Substitutions in a nanobody against a surface-adhesin protein E-like domain

The target is a surface-adhesin protein E-like domain-containing protein from Betaproteobacteria.

Target sequence: MKTWASLFVILVLLGVMSWYWQSWDRNPEQKGKFQVYQSSDKLELSLDLDAIANVNEGFVRFVNQERFAATKQEPGLGISYQVRRLEGRADCKTRQYAFVNTSYWSAEGKHIYTQMFQLQRFNWTFVPVEPDSIADTMLQIVCRMAPEAPRQNIE

Starting nanobody, numbered sequentially along the chain: EVQLLESGGGEVQPGGSLRLSCAASGFTFSSSDMSWYRQAPGKQREWVSTIFSSGRTYYAESVKGRFTISRDNAKNTLYLQMSSLRAEDTAVYYCAKLVTTGGLISAGEEPYWGQGTLVTVKP

Structure prediction before any mutation:
């Protein structure tokens, strides 16, 4: 009776450890402090937690990373890449976001190309997020991780 | 090729109503997220409303309760029903198809825009 309970606990622990090992291998820890928030066979989405910062007009700057399983082509630029990094702006009050710049990287994290100019504010296309969507998950992380504004002296 | 053609704009008195339409072609409309934007002369483009492929709708605070976005997937058509119109609603209204990668707006790719339709609310 007690031998069966001890064996069950051991099997559960071994199963949990195996699951953590597989999760560790299947959920690649991002190089350069990227946190994965969505993964599929074709595409991995992550956020650069160190890039999250308050900026002008009450927006939060963030960097979203798209890691593709297959090499992608950008014919207009004459490049091949597996990673795009997307600089964005979040409006955490209205729950909207826009991407404003793009850079292209190799699978190994080597820089290939960055768009020469960030989009002008006039050309930013803010969109809302649907509750429980992938975009909602992204924005929850961005808005939660935004640093507190530095306190001014006695303000 | 993605094509968006707005119609239904015109002049209207304050408190009046208009219905904008956007005929869509060249993509799978039923799986696309669609929005209305507007731009008054000399002002930045302003988000008005979004309808997701799920059918969920969202509105800017300035239009909530007065505007209703809808879609007819059988006709590949996006609508904006505008009521209780005010002078500040005067703008060119644009239909937009959002471009997504992995459920996010794809950066470096602009939405596909229609030509716009002018709505004028006379003082």
């Amino acid at each position: 009776m007690k031998t069966w309970a001890s064996l069950f606990v051991i099997l559960v622990l071994l199963g949990v450890m195996s699951w953590y090992w597989q999760s560790w291998d299947r959920n690649p820890e991002q190089k350069g402090k990227f946190q994965v928030y969505q993964s599929s066979d074709k595409l991995e989405l992550s956020l650069d937690l160190d890039a999250i910062a308050n900026v002008n007009e009450g927006f939060v700057r963030f960097v979203n990373q798209e890691r593709f399983a297959a090499t992608k082509q950008e014919p207009g630029l004459g490049i091949s890449y597996q990673v795009r990094r997307l600089e964005g702006r979040a409006d955490c009050k209205t729950r909207q976001y826009a991407f404003v710049n793009t850079s292209y990287w190799s699978a190994e994290g080597k820089h290939i190309y960055t768009q020469m100019f960030q989009l002008q504010r006039f050309n930013w296309t803010f969109v809302p997020v649907e509750p429980d969507s992938i975009a909602d998950t992204m924005l929850q992380i961005v808005c939660r991780m935004a640093p507190e504004a530095p306190r001014q002296n006695i303000e | 090729e993605v094509q968006l053609l707005e119609s239904g704009g015109g002049e209207v008195q304050p408190g009046g109503s208009l219905r904008l339409s956007c005929a869509a072609s060249g993509f799978t409309f039923s799986s696309s997220d669609m929005s209305w934007y507007r731009q008054a002369p000399g002002k930045q483009r302003e988000w008005v409303s979004t309808i997701f492929s799920s059918g969920r709708t969202y509105y800017a605070e300035s239009v909530k309760g007065r505007f209703t976005i809808s879609r007819d997937n059988a006709k590949n058509t996006l609508y904006l029903q505008m009521s209780s119109l005010r002078a500040e609603d005067t703008a060119v209204y644009y239909c937009a198809k959002l471009v997504t990668t992995g459920g996010l707006i794809s950066a470096g790719e602009e939405p596909y825009w229609g030509q716009g339709t002018l709505v004028t609310v006379k003082p």

Every structure and binding outcome here comes from computation, and none has been measured.

Q: What does p.Ile105Gln do in the binder's CDR3 loop?

A: It is predicted to be harmless, and the starting design remains the baseline. Like isoleucine, glutamine rests against target Tyr97 and Val127 and hydrogen-bonds to Tyr97 through its backbone. A backbone bond needs no particular side chain, which may be why a polar residue can stand in for a hydrophobic one.

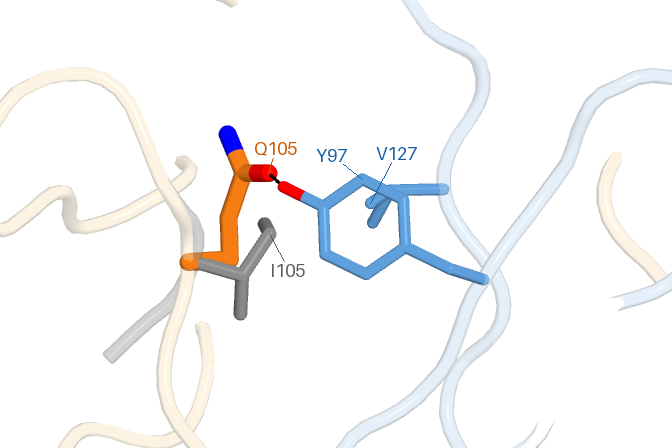
Binder p.Ile105Gln beside target Tyr97 and Val127, with the old side chain gray, the new one orange and target residues blue. Dashes in these pictures mark polar contacts in a single prediction; only those that persist from model to model count as bonds in the text.

Q: How does the binder fare with p.Phe52Arg, p.Ser54Tyr, p.Tyr58Ile and p.Ile105Asn?

A: This variant is far less likely to bind, by the model. In the baseline, CDR2 residues Phe52 and Tyr58 cover the target loop from Pro128 to Pro131, Ser54 hydrogen-bonds to target Glu130, and Ile105 lies on target Tyr97 and Val127. The variant cannot be placed reliably, so its contacts are unknown and no single substitution takes the blame.

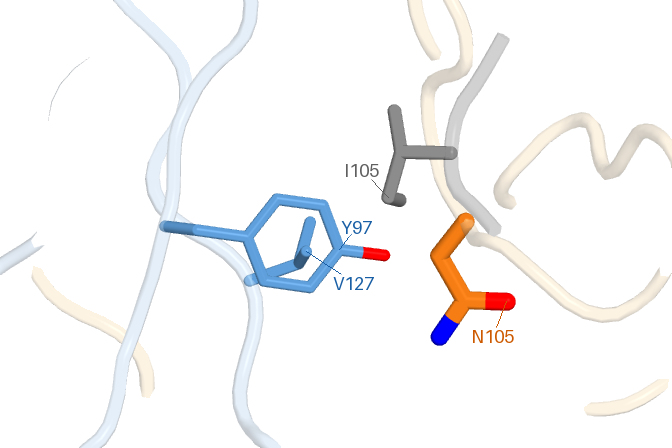
Binder p.Ile105Asn with target Tyr97 and Val127.

Q: What about p.Ser54Gln in CDR2?

A: The substitution is predicted to be harmful. Serine's hydrogen bond to target Glu130 disappears, and glutamine finds no lasting partner. Binder Phe52 also leaves target Pro128, and a new salt bridge from binder Arg56 to Glu130 does not compensate. Glutamine is probably too long to bond where the short hydroxyl does.

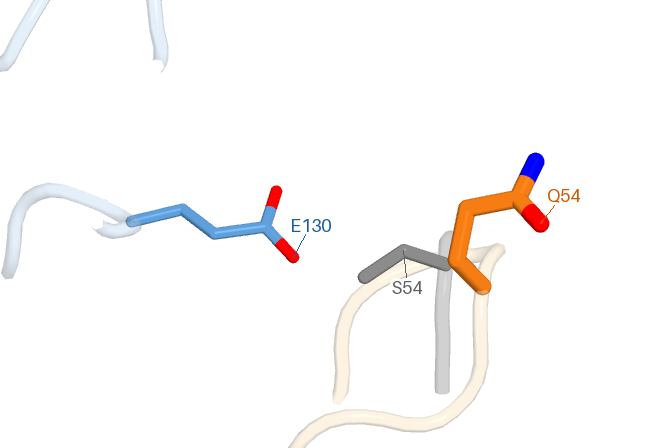
Binder p.Ser54Gln with target Glu130.

Q: What follows from p.Ala107Phe in CDR3?

A: The variant is about level with the baseline by the score. Alanine touches target strand residues Leu86 and Phe99, and the ring keeps both while reaching Val100, Asn101, Thr102 and Leu119. Meanwhile, binder Gln44 loses target Phe122. There is room for bulk here, but the wider contact brings no net predicted gain.

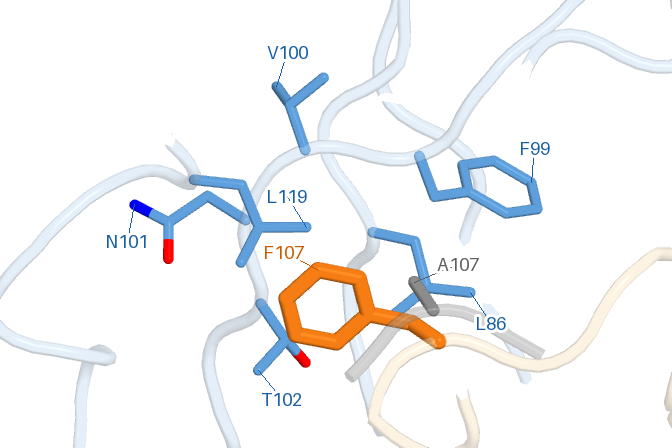
Binder p.Ala107Phe with target Leu86, Phe99, Val100, Asn101, Thr102 and Leu119.

Q: What happens with p.Phe52Leu, p.Arg56Asn, p.Tyr58Phe and p.Ile105Leu together?

A: The combination is predicted to be very harmful. It alters the CDR2 residues that cover target Pro128 to Pro131, including Arg56 with its bond to the Pro131 backbone, and reshapes the CDR3 side chain beside target Tyr97. No trustworthy complex emerges to show which change matters.

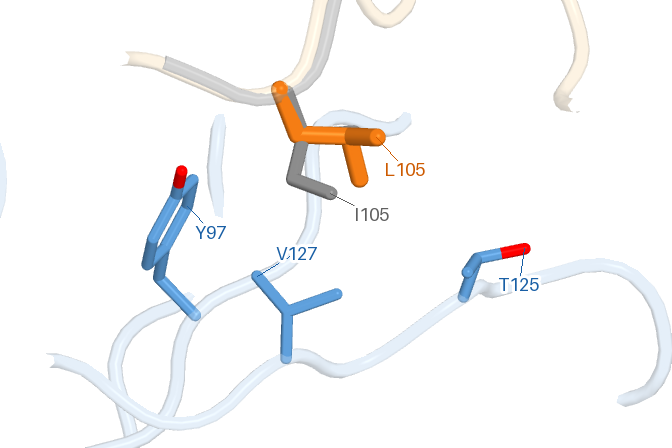
Binder p.Ile105Leu with target Tyr97, Thr125 and Val127.

Q: How does p.Ala107Ser compare with the baseline?

A: It is about as likely to bind, by the model. Serine keeps alanine's contact with target Leu86, exchanges Phe99 for Arg84 and hydrogen-bonds to Thr102. On this baseline, binder position 107 accepts a small polar group as readily as a large ring.

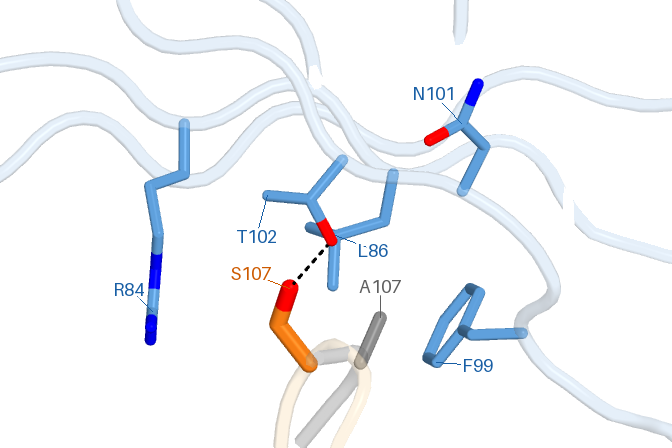
Binder p.Ala107Ser with target Arg84, Leu86, Phe99, Asn101 and Thr102.

Q: What does p.Ser31Lys do in CDR1?

A: It is predicted to be harmless and is not carried forward. Neither serine nor lysine makes lasting contact with the target, so the added charge probably faces solvent.

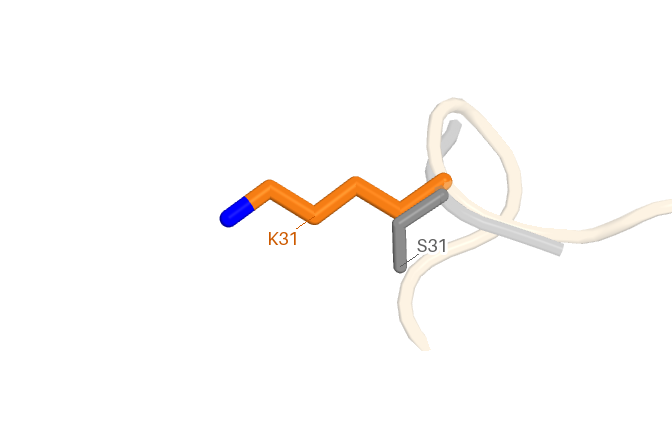
Binder p.Ser31Lys, with no target residue near enough to draw.

Q: What comes of pairing p.Phe52Lys with p.Gly108His?

A: The pair is far inferior by the score. Baseline Phe52 lies across target Pro128, Val129 and Glu130, while Gly108 in CDR3 only grazes target Thr102. Replacing the ring with a charge could be costly, as could losing glycine's flexibility, but the variant's placement is too uncertain to tell.

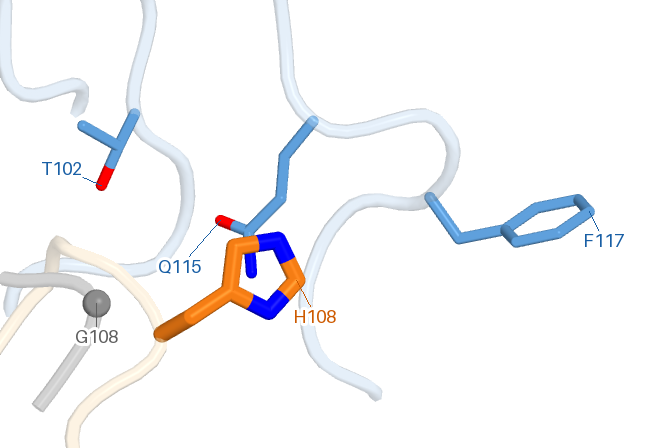
Binder p.Gly108His, laid onto the baseline pose, with target Thr102, Gln115 and Phe117.

Q: And p.Phe52Asn by itself?

A: It is predicted to be harmless, and the baseline stands. Asparagine gives up the ring's packing and merely brushes target Glu130. Binder Thr50 loses target Pro128, binder Ser54 loses its bond to Glu130, and binder Asp33 sits near that like charge. A new bond from framework Gln44 to the target Arg121 backbone may offset some of this, but the contacts do not really explain the tie.

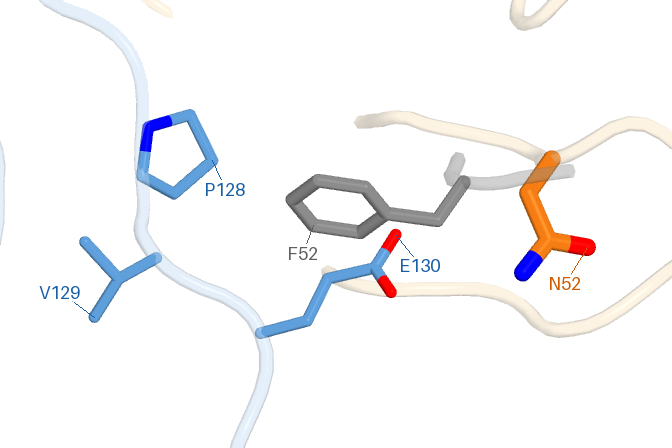
Binder p.Phe52Asn with target Pro128, Val129 and Glu130.

Q: What is the effect of p.Phe52Val, p.Gly102Lys, p.Leu104Val and p.Ser106Asp?

A: By the model, this variant is much less likely to bind. Besides removing the CDR2 ring at 52, it shortens binder Leu104, which sits against target Phe99, Ala135 and Met138. It also adds charges where the binder skims target Leu43, Leu45 and Ile134 (position 102) and Arg84 (position 106). A poorer match to this largely hydrophobic surface is plausible, though no dependable structure confirms it.

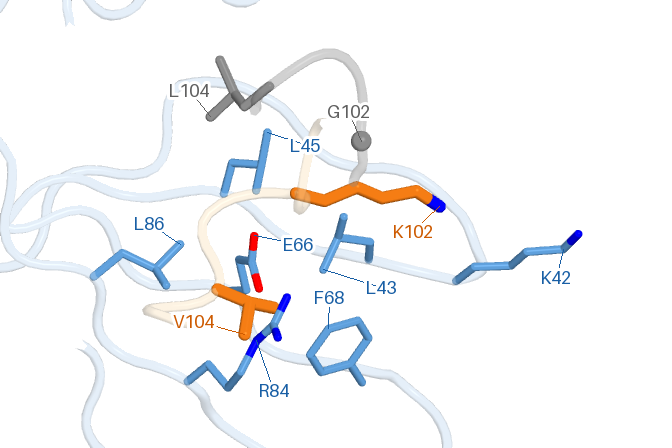
Binder p.Leu104Val and p.Gly102Lys, laid onto the baseline pose, with target residues including Leu43, Leu45, Glu66 and Phe68.

Q: How do p.Tyr58Trp, p.Leu98Asn, p.Gly102Glu and p.Pro111Val fare?

A: Together they are predicted to be strongly harmful. In the baseline, binder Tyr58, Leu98 and Pro111 all lean on the target loop between Thr125 and Pro131, and Gly102 lies near hydrophobic target side chains. The variant has no reliable placement, so its result says little about any one substitution.

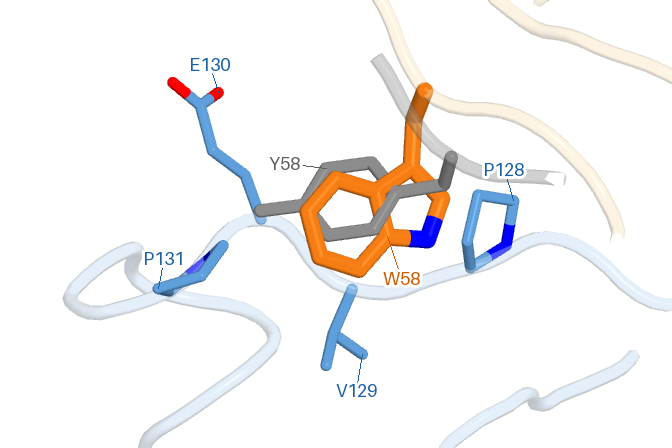
Binder p.Tyr58Trp with target Pro128, Val129, Glu130 and Pro131.

Q: What happens with p.Arg56Asn, p.Thr101Tyr, p.Ile105Gln and p.Ser106Leu?

A: The variant is superior by the score and becomes the baseline. Where binder Thr101 touches target Phe68, tyrosine instead lies against Leu43, Leu45 and Ile134. At binder 106, serine's faint contact with target Arg84 gives way to leucine against Leu43 and Glu66. Binder Asn56 hydrogen-bonds to target Glu130, replacing arginine's packing there and its bond to Pro131, while binder Gln105 keeps the backbone bond to target Tyr97 without isoleucine's packing.

The CDR3 backbone also gains hydrogen bonds, from Gly102 to the backbone of target Ile134 and Ala135, and from Gly103 to target Tyr97. The larger side chains may seat the loop better on the hydrophobic patch, but the credit belongs to the set.

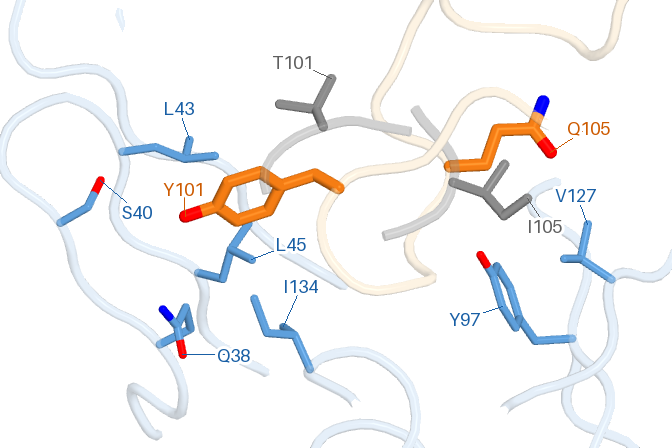
Binder p.Thr101Tyr and p.Ile105Gln, with the old binder laid onto the new pose, near target residues including Leu43, Leu45, Tyr97, Val127 and Ile134.

Q: What do p.Tyr58Phe and p.Glu109Asp do to this baseline?

A: They are predicted to be helpful, and both are carried forward. Binder residue 58 meets target Pro131 with or without its hydroxyl, and neither acid at 109 in CDR3 holds a target contact. Binder Gln105 picks up target Val127 while binder Tyr101 loses target Leu43. These small shifts leave the gain unexplained.

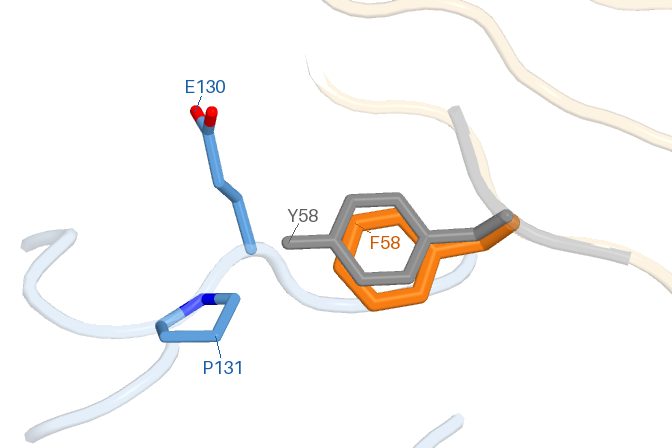
Binder p.Tyr58Phe with target Glu130 and Pro131.

Q: What if p.Gln105Ile restores the starting residue?

A: The score hardly moves, so glutamine stays. Isoleucine retains the backbone bond to target Tyr97 and the contact with Val127 but lacks glutamine's contact with Phe99. Binder Leu98 and Tyr101 gain target Val127 and Leu43, respectively. Again the two side chains look interchangeable.

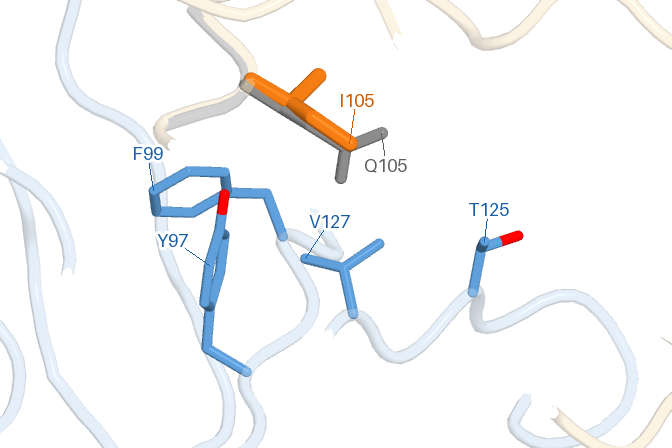
Binder p.Gln105Ile with target Tyr97, Phe99, Thr125 and Val127.

Q: How does the binder respond to p.Ala107Val?

A: It is far less likely to bind, by the model. The backbone of binder Ala107 now bonds to target Glu66 and Arg84. Valine loses the Glu66 bond and, while staying on target Leu86, shifts its packing from Arg84 to Thr102. Binder Gln44 also loses its bond to the target Arg121 backbone. Since the starting design tolerates phenylalanine, size alone is an unlikely cause. Valine's branching next to the backbone may be awkward, or the reseated loop may be less forgiving.

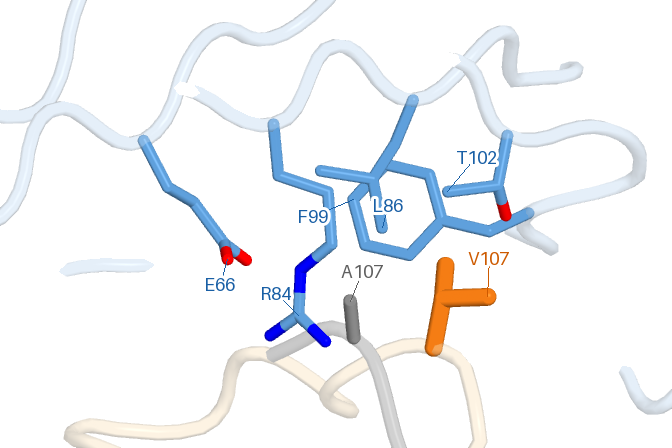
Binder p.Ala107Val with target Glu66, Arg84, Leu86, Phe99 and Thr102.

Q: What about p.Gln105Leu?

A: This variant is inferior by the score. Leucine keeps glutamine's contacts with target Tyr97, Phe99 and Val127, so the local contacts offer no explanation. Elsewhere, binder Leu106 leaves target Glu66, binder Gln44 loses its bond to target Arg121, and binder Phe58 slides from target Pro131 to Pro128. Because isoleucine is tolerated, shape seems a likelier cause than hydrophobicity.

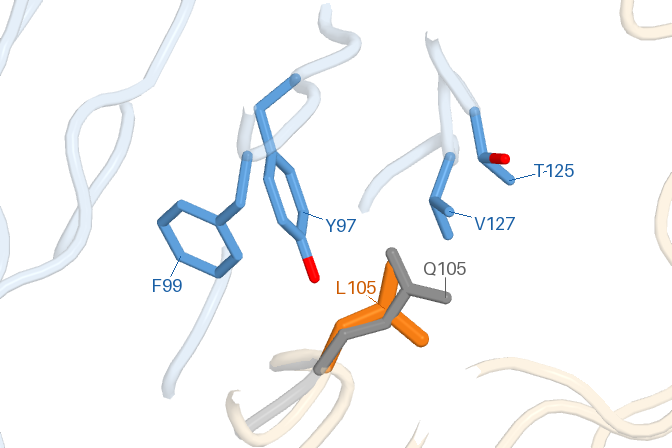
Binder p.Gln105Leu with target Tyr97, Phe99, Thr125 and Val127.

Q: What results from p.Asn56Gly, p.Leu104Ala, p.Leu106Asp and p.Pro111Glu?

A: The set is predicted to be severely harmful. It removes the binder's Asn56 side chain, which bonds to target Glu130, and trims Leu104, which nestles among target Tyr37, Leu45, Tyr97, Phe99, Ala135 and Met138. Acids replace Leu106, beside target Glu66, and Pro111, which now has no stable contact. Lost packing and charge repulsion are reasonable suspects, but the variant cannot be positioned with confidence.

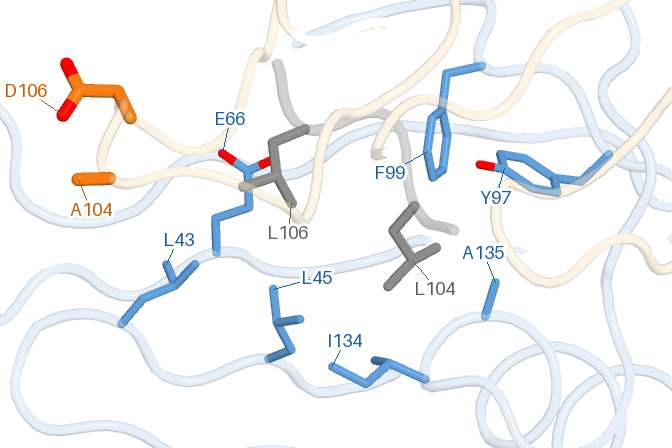
Binder p.Leu104Ala and p.Leu106Asp, laid onto the baseline pose, with target residues including Leu43, Leu45, Glu66, Tyr97 and Phe99.

Q: What does p.Phe58Trp do in CDR2?

A: It is predicted to be helpful and joins the baseline. Tryptophan sits on target Pro131 just as phenylalanine does, while binder Leu104 loses target Tyr37. Aromatic faces pair well with proline rings, and the broader indole may cover this one better, although it gains no new partner. The same residue appears in an earlier, much poorer combination, which shows how little a group's result can say about its members.

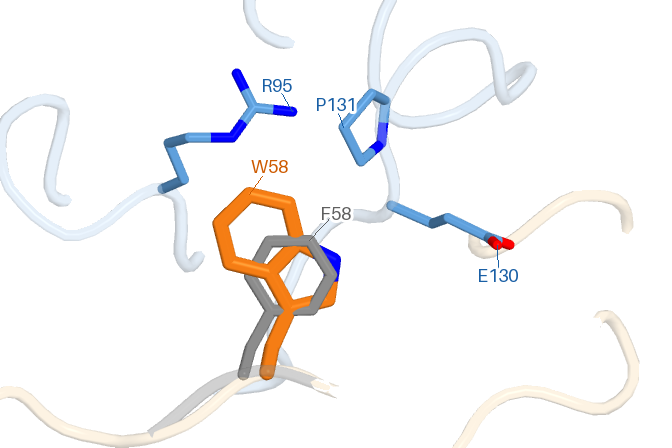
Binder p.Phe58Trp with target Arg95, Glu130 and Pro131.

The best design overall carries p.Arg56Asn, p.Tyr58Trp, p.Thr101Tyr, p.Ile105Gln, p.Ser106Leu and p.Glu109Asp. It is far superior to the start by the score, and its interface is predicted with confidence.

Final sequence: EVQLLESGGGEVQPGGSLRLSCAASGFTFSSSDMSWYRQAPGKQREWVSTIFSSGNTWYAESVKGRFTISRDNAKNTLYLQMSSLRAEDTAVYYCAKLVTYGGLQLAGDEPYWGQGTLVTVKP

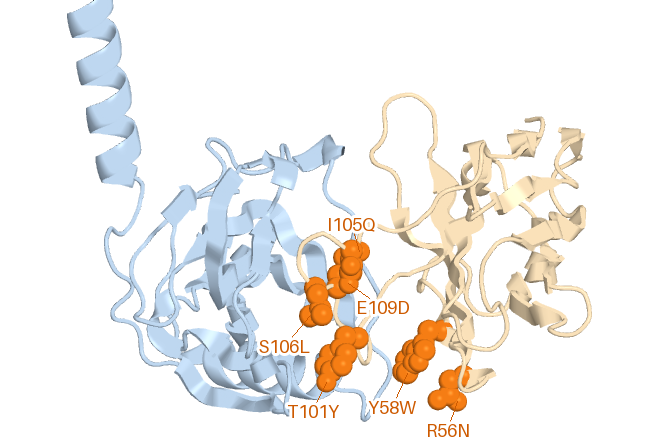
The whole final complex, with the target pale blue, the binder pale orange and side chains that differ from the start as orange spheres.

The predictions favor a CDR3 that combines hydrophobic packing with backbone hydrogen bonds. Binder Tyr101, Leu104 and Leu106 cover the target patch around Leu43, Leu45, Phe99, Ile134 and Met138, though none is tested alone. The backbones of binder Gly102, Gly103, Gln105 and Ala107 tie the loop to target Ile134, Ala135, Tyr97, Glu66 and Arg84. Position 105 takes glutamine or isoleucine, and alanine is the safe choice at 107.

Along the target stretch from Arg121 to Pro131, the predictions favor short polar side chains at binder 54 and 56 for target Glu130, and tryptophan at 58 for target Pro131. Binder Phe52 adds packing but can give way to asparagine in the starting design. Framework Tyr37, Gln44, Trp47 and Trp113 also line this stretch.

The predictions argue against glutamine at binder 54, leucine at 105 and valine at 107 in the reseated loop. They also disfavor combinations that put a charge at 52, 102 or 106 or shorten Leu104, although those changes are never tested separately.